The target is an AsnC family protein from Rhodococcus.

Target sequence: MSWVVENGDHEGYATTLVSGGRRVVGYRGVEMELDDGTWVPEGEAKGWQTWCSCGWRAPLPFERVTDPGLARRPDQAYDASGGPAPEWVEQICHAEWLDHVRPHEAITWVKRAALELNAAAARLDRAVAAARQSGTSWAEIAREVGISRQSAHERWRHL

Starting minibinder sequence: PDLSEALVLSMMDEDDQSNFLSAVDAYKEAVRAAAGSSSSDDEVAALEELGVFLILERFAVILEARRERRRRRRR

Backbone model:
């Protein structure tokens, strides 16, 4: 299962870890597909870690333990079968991923607003240039923009 | 540090609390499914209690990382 933010910059998931740091990309029955096309048994799962498509990885992976009495630390998770993360592990990974994207999401909205502002400013600059070429006075331009005549002249004096 | 359950819960916003409770519910379901007919009520209760504590400590890690990130931005 994966999670996405509205703008598509981040996709998160609870990645199954195997020996050698190889990426699990799929599940079929009791087997897991690695990113090199190899299939391994689900029991080879060593644990799980929250990954994001942006390259971020949660700092504290889950270690899979196969005896419930051995799960004694917050980074350990009992799971007899292997394969994808147990639902409770996935819920925690989702919370970790949400905490990762929360600052990026806020900055993204700032970036979007800044781009829209810059685009509108560019359109206004072009409109003012066209109006000046057709003989429109600075007073008329200023009235339409909602600023003083002196502010309009100062803003567009390089046209 | 000496983080109590009450302290960790006080650091959670409403979304944190919802995620925590969902993880606890999913964990308890997993314990009961794995327990089968041969596990005693005491063994199941002990696993549930340990698991709730471990999930709470895991959330404390998340919350402390958030707190550290906020400190760095103010600098």
């Amino acid at each position: 299962m994966s999670w996405v933010v509205e703008n598509g910059d981040h996709e998160g998931y609870a990645t199954t870890l195997v020996s050698g740091g190889r990426r699990v990309v799929g599940y079929r029955g009791v087997e897991m597909e690695l990113d090199d096309g190899t299939w391994v048994p689900e029991g080879e799962a060593k644990g799980w870690q929250t990954w994001c498509s942006c390259g971020w990885r949660a700092p504290l992976p889950f270690e899979r333990v196969t005896d419930p009495g051995l799960a004694r630390r917050p980074d350990q998770a009992y799971d007899a079968s292997g394969g994808p993360a147990p639902e409770w592990v996935e819920q925690i990974c989702h919370a970790e991923w949400l905490d990762h994207v929360r600052p990026h999401e806020a900055i993204t909205w700032v970036k979007r607003a800044a781009l829209e502002l810059n685009a509108a400013a560019a359109r206004l600059d072009r409109a003012v240039a066209a109006a000046r070429q057709s003989g429109t006075s600075w007073a008329e331009i200023a009235r339409e923009v909602g600023i003083s005549r002196q502010s309009a002249h100062e803003r567009w004096r390089h046209l | 540090p000496d983080l109590s359950e009450a302290l960790v819960l006080s650091m959670m916003d409403e979304d944190d609390q919802s995620n925590f409770l969902s993880a606890v519910d999913a964990y308890k379901e997993a314990v009961r499914a794995a327990a089968g007919s041969s596990s005693s009520d005491d063994e199941v209760a002990a696993l549930e209690e340990l698991g709730v504590f471990l999930i709470l400590e895991r959330f404390a890690v998340i919350l402390e990382a958030r707190r550290e990130r906020r400190r760095r931005r103010r600098r």

All structures and outcomes here come from computed predictions, not from measurement.

Q: Binder A30, in helix 2, grazes target W88, while binder I62, in helix 3, rests against target E96 and D99. What do A30S and I62V do together?

A: The pair is predicted to be harmful, so the starting sequence remains the baseline, the best design so far. The variant cannot be placed reliably on the target. A more polar residue at 30 or a shorter one at 62 could weaken the packing.

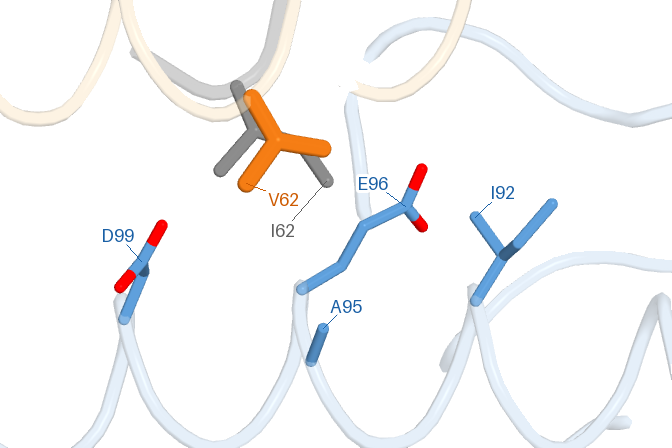
I62V is shown with the old side chain in gray, the new one in orange, and target I92, A95, E96 and D99 in blue. Throughout, dashed lines are the polar contacts of just the one model drawn; the discussion ignores those that don't recur across predictions.

Q: In helix 2, binder N19 lies against target A95. How does N19L fare?

A: It brings a large predicted gain and becomes the baseline. Leucine contacts target Q91 and H94 as well as A95, and its nonpolar side chain probably suits this helical surface better than an amide. Binder A23 also settles against target W88 and Q91, and binder D15 gains a salt bridge to target R102.

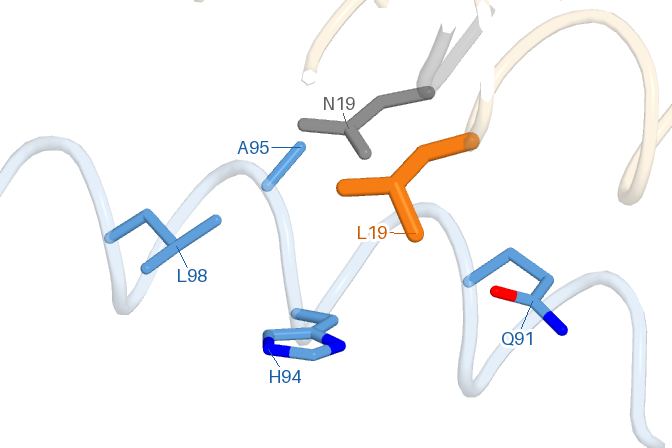
N19L is shown beside target Q91, H94, A95 and L98.

Q: Binder V61, in helix 3, just brushes target L60. What happens with V61E?

A: The result is a predicted loss, and the baseline stays. The glutamate meets target P74, while binder R58 stops packing against target L60. A charge may be a poor match for these nonpolar neighbours.

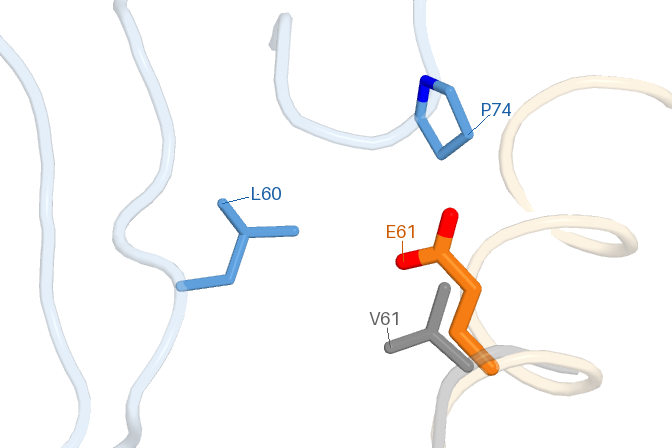
V61E appears with target L60 and P74.

Q: Binder R58 hydrogen-bonds to the backbone of target L60 and P74, lies against both and against F62 and I92, and forms a salt bridge with E96. Further along helix 3, binder R66 pairs with target D99, near the like-charged target R102. What follows from R58I with R66H?

A: A large predicted loss follows, and neither swap is kept. No dependable binding arrangement emerges. Isoleucine cannot form a salt bridge and histidine is mostly uncharged, so either swap could be responsible.

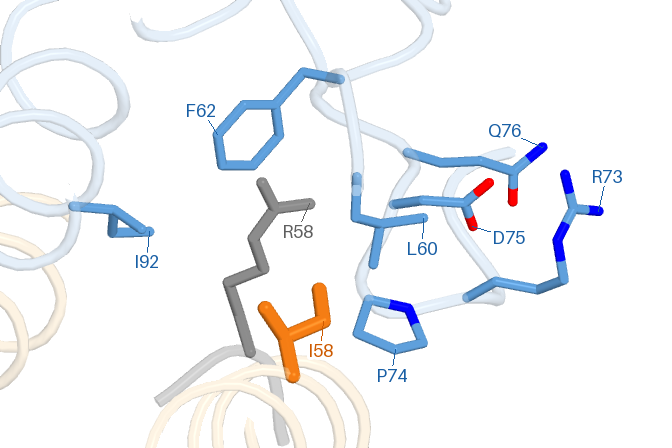
R58I, laid onto the earlier design's pose, is shown among target residues including L60, F62, P74 and I92.

Q: Binder R58 reaches both the target's loop backbone and its E96. What about R58K alone, which keeps the positive charge?

A: This is predicted to be very harmful, and arginine stays. The model no longer settles on a placement for the binder. Charge alone seems insufficient: arginine's broad, flat tip can donate hydrogen bonds in several directions while packing against its neighbours, which lysine imitates poorly.

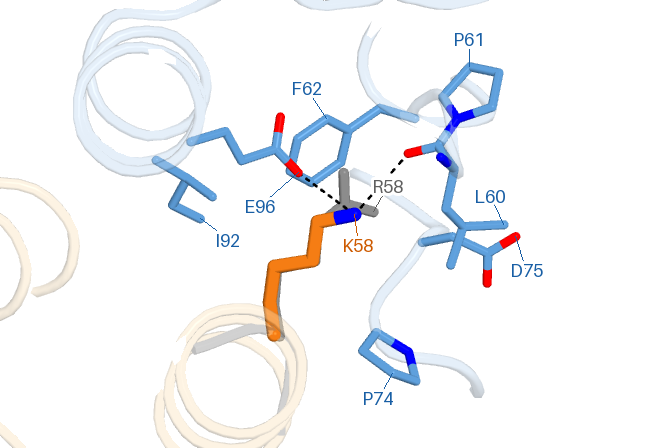
R58K is drawn with target residues including L60, F62, P74 and E96.

Q: In helix 3, binder L47 contacts target P68, and binder I62 contacts target E96. How does a design with L47T and I62V compare?

A: It suffers a large predicted loss and is dropped. Its position on the target is uncertain. Both swaps remove nonpolar bulk, and although I62V has now appeared in two losing designs, neither separates it from its partner.

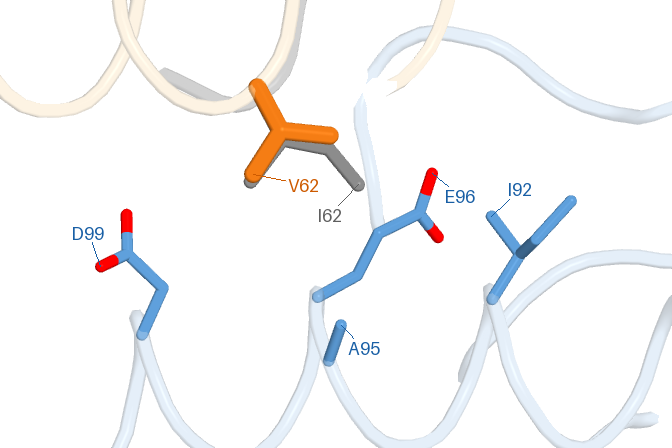
I62V is laid onto the earlier design's pose beside target I92, A95, E96 and D99.

Q: Binder D15, in helix 2, has a salt bridge to target R102, as binder R66 does to target D99. What is the effect of D15W with R66K?

A: Together they are predicted to be very harmful, leaving the baseline unchanged. There is no trustworthy model of the complex. Tryptophan removes one charge and lysine changes the reach of another, so either salt bridge may be at issue.

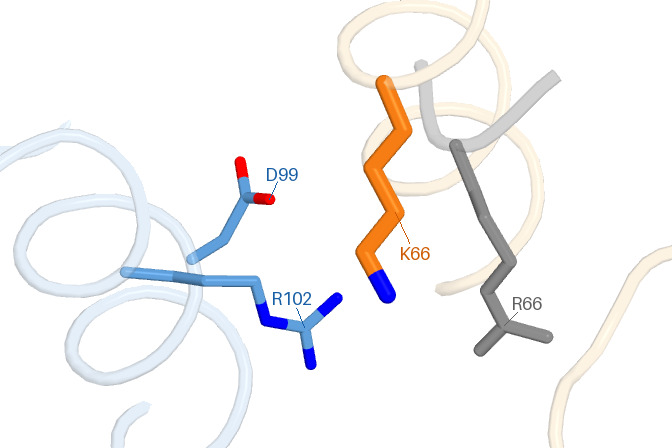
R66K is shown near target D99 and R102.

Q: In helix 3, binder L50 lightly touches target P68, A71 and R72, and binder R69 forms a salt bridge with target D99. What comes of L50A plus R69G?

A: The predicted loss is large, and both are discarded. Neither new residue keeps a consistent target contact, and binder D15 loses its bridge to target R102. Missing contacts could explain this, as could glycine's tendency to loosen a helix.

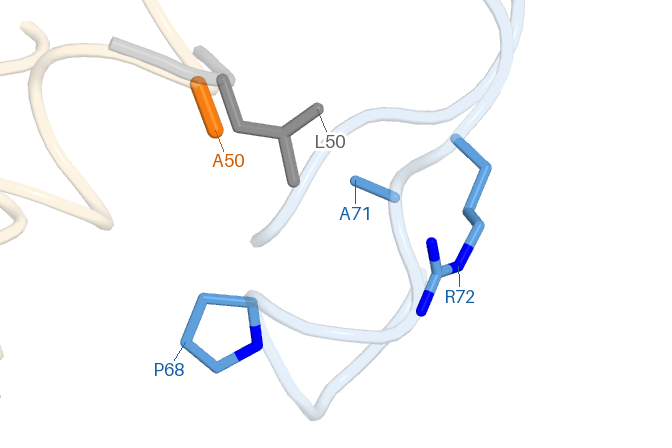
L50A appears alongside target P68, A71 and R72.

Q: Binder L54, in helix 3, sits against the target loop at A71, R72 and R73. How does that loop take to L54W?

A: The swap is predicted to be very harmful, so leucine remains. Tryptophan keeps only target R72, and binder L47 loses target P68. Elsewhere, binder D16 replaces D15 as a partner of target R102, and binder I62 reaches target D99. The rigid ring may be too bulky to follow the loop.

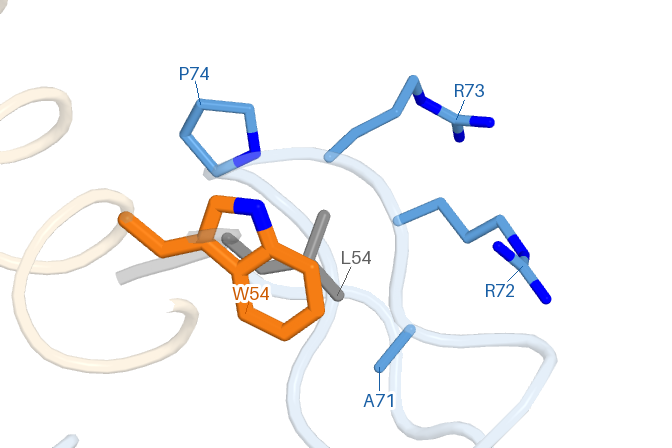
L54W is shown against target A71, R72, R73 and P74.

Q: From a binder loop, D13 makes a salt bridge with target R102. What does D13E, with the same charge and one more carbon, do?

A: It causes a large predicted loss and is not kept. Glutamate only skims target R102, without the salt bridge. The pairing apparently depends on side-chain length as well as charge.

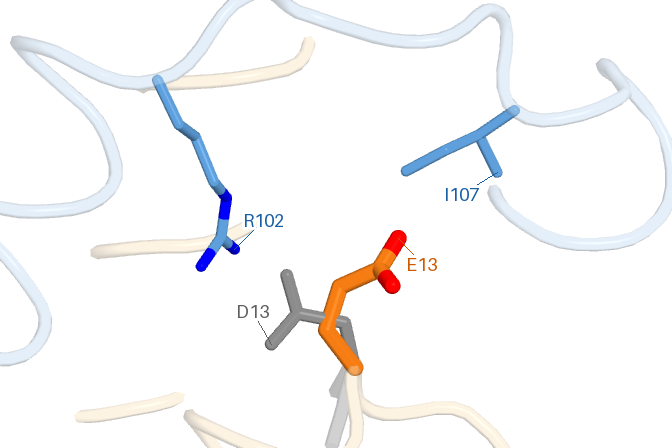
D13E is shown with target R102 and I107, the old binder laid onto the new pose.

Q: Binder R66 pairs with target D99 but also sits close to the positive target R102. What if R66D reverses its charge?

A: Reversal is predicted to be very harmful, and the baseline stands. The binder has no well-defined placement. Aspartate would give up the salt bridge and face another acid, which probably outweighs any relief near target R102.

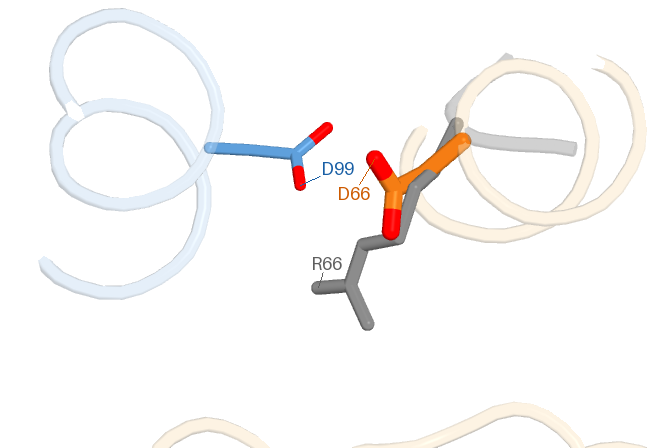
R66D is laid onto the earlier design's pose next to target D99.

Q: Binder A65, in helix 3, has no consistent contact with the target. What does A65R change?

A: It is predicted to be helpful and joins N19L in the baseline. Arginine reaches target P59, so its length plausibly extends the interface. Binder D15 gains contact with target L98 and binder I62 with target A95 and D99, while binder R58 no longer rests on target P74.

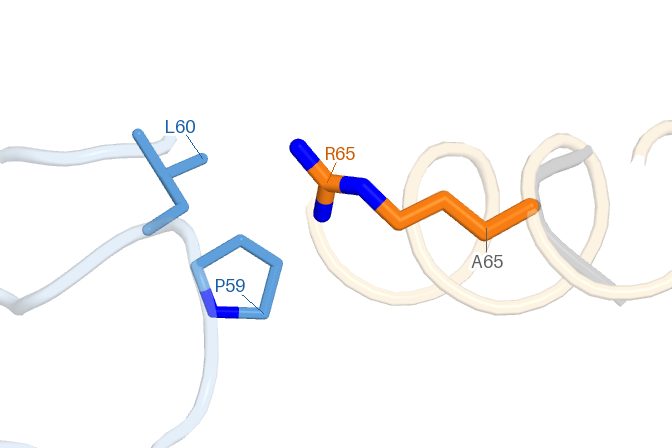
A65R is drawn beside target P59 and L60.

Q: In helix 2, binder A26 nestles against target E87 and W88. How does A26N turn out?

A: It is predicted to be harmless but no real improvement, so alanine stays. Asparagine keeps both contacts and hydrogen-bonds to target Q91, as does the backbone of binder A23. Binder S22 and A23 lose their packing against that glutamine, however, and the changes may cancel.

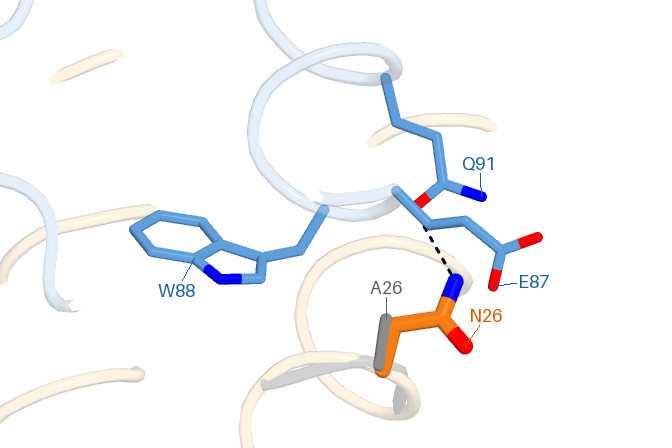
A26N appears with target E87, W88 and Q91, the old binder laid onto the new pose.

Q: Binder A34, in helix 2, touches target Y78, and binder L47, in helix 3, touches target P68. What happens when A34Y and L47E come together?

A: They yield a predicted gain, and both enter the baseline. Tyrosine covers target P68 and Y78, while glutamate forms a salt bridge with target R72. Binder L50 now leans on that arginine and binder R58 regains target P74, though binder L19 and L54 lose target Q91 and A71, respectively. The ring may take over leucine's packing role, but neither swap can be credited alone.

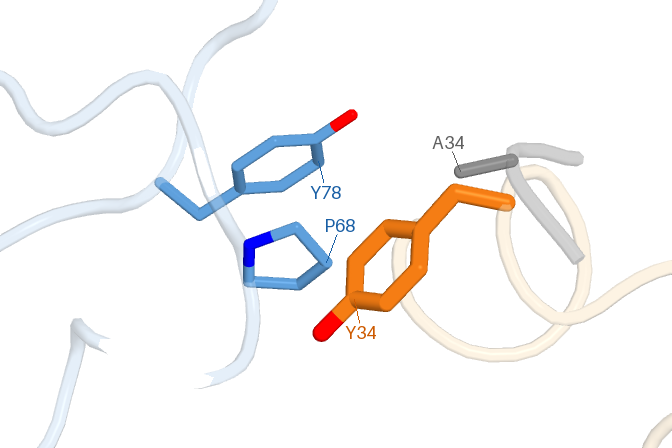
A34Y is shown with target P68 and Y78.

Q: Binder E29, in helix 2, lies near the like-charged target E87 in the starting design but has no stable contact in the baseline. What does E29R bring?

A: There is no clear predicted gain or loss, and the swap is left out. Arginine does form a salt bridge with target E87. Its benefit may be offset by the cost of fixing a flexible side chain and displacing water.

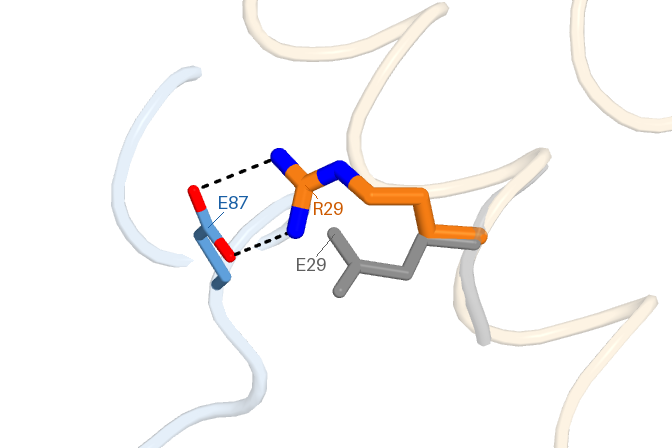
E29R is drawn next to target E87.

Q: Binder S22, in helix 2, lies against target Q91. How does S22Y perform?

A: A large predicted loss keeps serine in place. Tyrosine touches target Q91 and E87 and hydrogen-bonds to the latter, while binder E29 comes close to that same acid. Repulsion may contribute, but the contacts do not readily explain so large a loss.

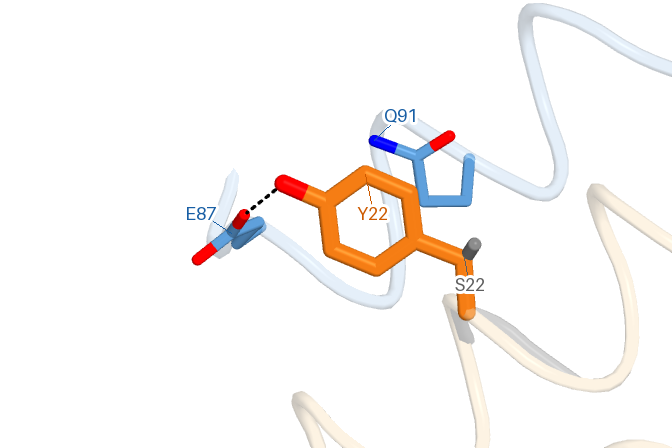
S22Y appears beside target E87 and Q91.

Q: Binder R66 both lies along target D99 and pairs with its charge. What about R66M, which is long but neutral?

A: Methionine is predicted to be very harmful and is not adopted. The binder shifts, with M66 contacting target D99, W109 and R112, and binder R73 meeting target H104. Taken with R66D, this suggests that the salt bridge matters and that extra packing does not replace it.

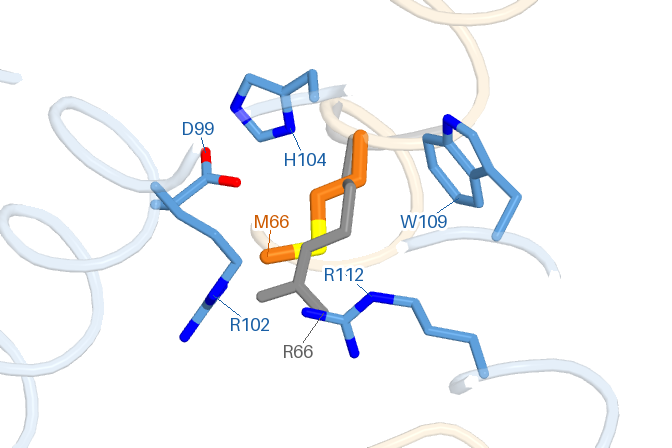
R66M is shown with target D99, R102, H104, W109 and R112, the old binder laid onto the new pose.

Q: In helix 3, binder F59 rests on target A95. What does adding a hydroxyl through F59Y do?

A: It gives a predicted loss, so phenylalanine is retained. Tyrosine still contacts target A95, and binder R70 now approaches the like-charged target R102. That repulsion or a poorly accommodated hydroxyl might be the cost, but the contacts leave the cause unclear.

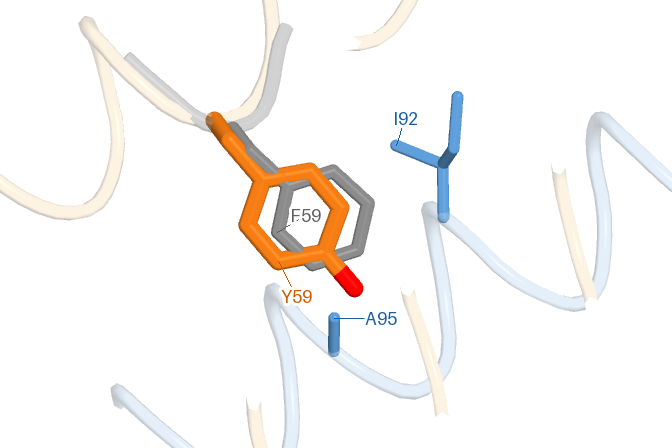
F59Y is drawn near target I92 and A95.

Q: Binder D15 now only brushes target L98 and R102, while binder I62 lies across target A95, E96 and D99. How does D15Y with I62S fare?

A: The combination is predicted to be very harmful, and the baseline holds. No reliable arrangement of the complex is found. Serine probably gives up much of isoleucine's packing, though the bulky tyrosine could also be responsible.

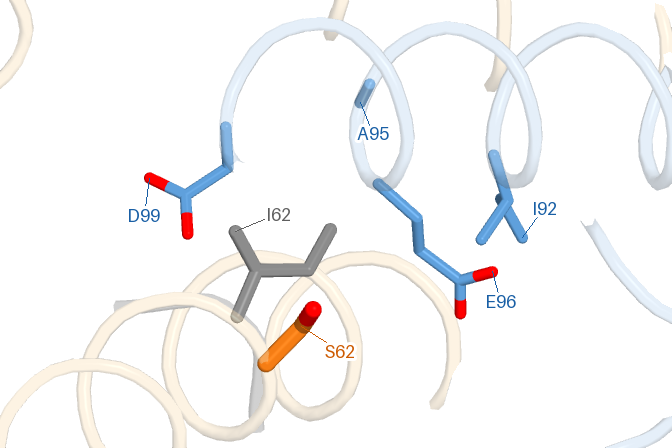
I62S, laid onto the earlier design's pose, appears with target I92, A95, E96 and D99.

The best design overall carries N19L, A34Y, L47E and A65R, and shows a large predicted gain over the start, with a confidently modelled interface.

Final sequence: PDLSEALVLSMMDEDDQSLFLSAVDAYKEAVRAYAGSSSSDDEVAAEEELGVFLILERFAVILERRRERRRRRRR

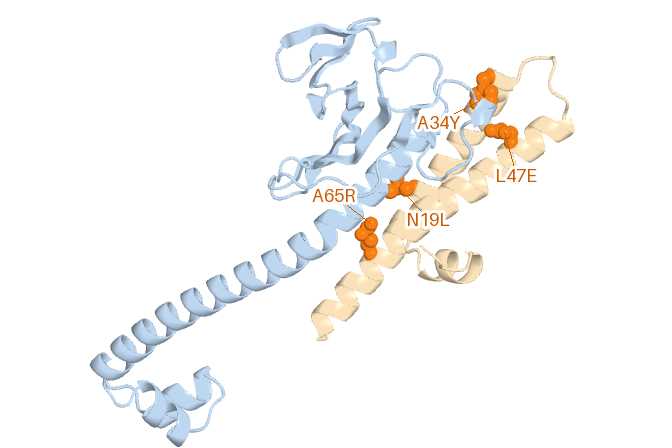
The whole final complex is shown with the target in pale blue, the binder in pale orange, and the side chains that differ from the start as orange spheres.

The predictions favor a binder that lays nonpolar side chains along the target helix running through W88, I92 and A95. Leucine at binder position 19 is the clearest gain, and phenylalanine is preferred to tyrosine at 59. Binder Y27, I55 and I62 also pack here, although the first two are untested and I62 is only changed alongside other swaps.

Around that packing, the predictions favor closely fitted charges: binder R58 for target E96 and the nearby loop backbone, binder R66 and perhaps R69 for target D99, and the short binder D13 for target R102. Elsewhere they favor binder L54 against the loop around target R73, binder R65 reaching target P59, and binder Y34 and E47, as a pair, meeting target P68, Y78 and R72.

They disfavor large rings at binder positions 22 and 54, an acid at 61, and removal or reversal of the charge at 66. Even the charge-preserving R58K and D13E bring large predicted losses, while an added hydrogen bond at 26 or salt bridge at 29 leaves predicted binding about the same.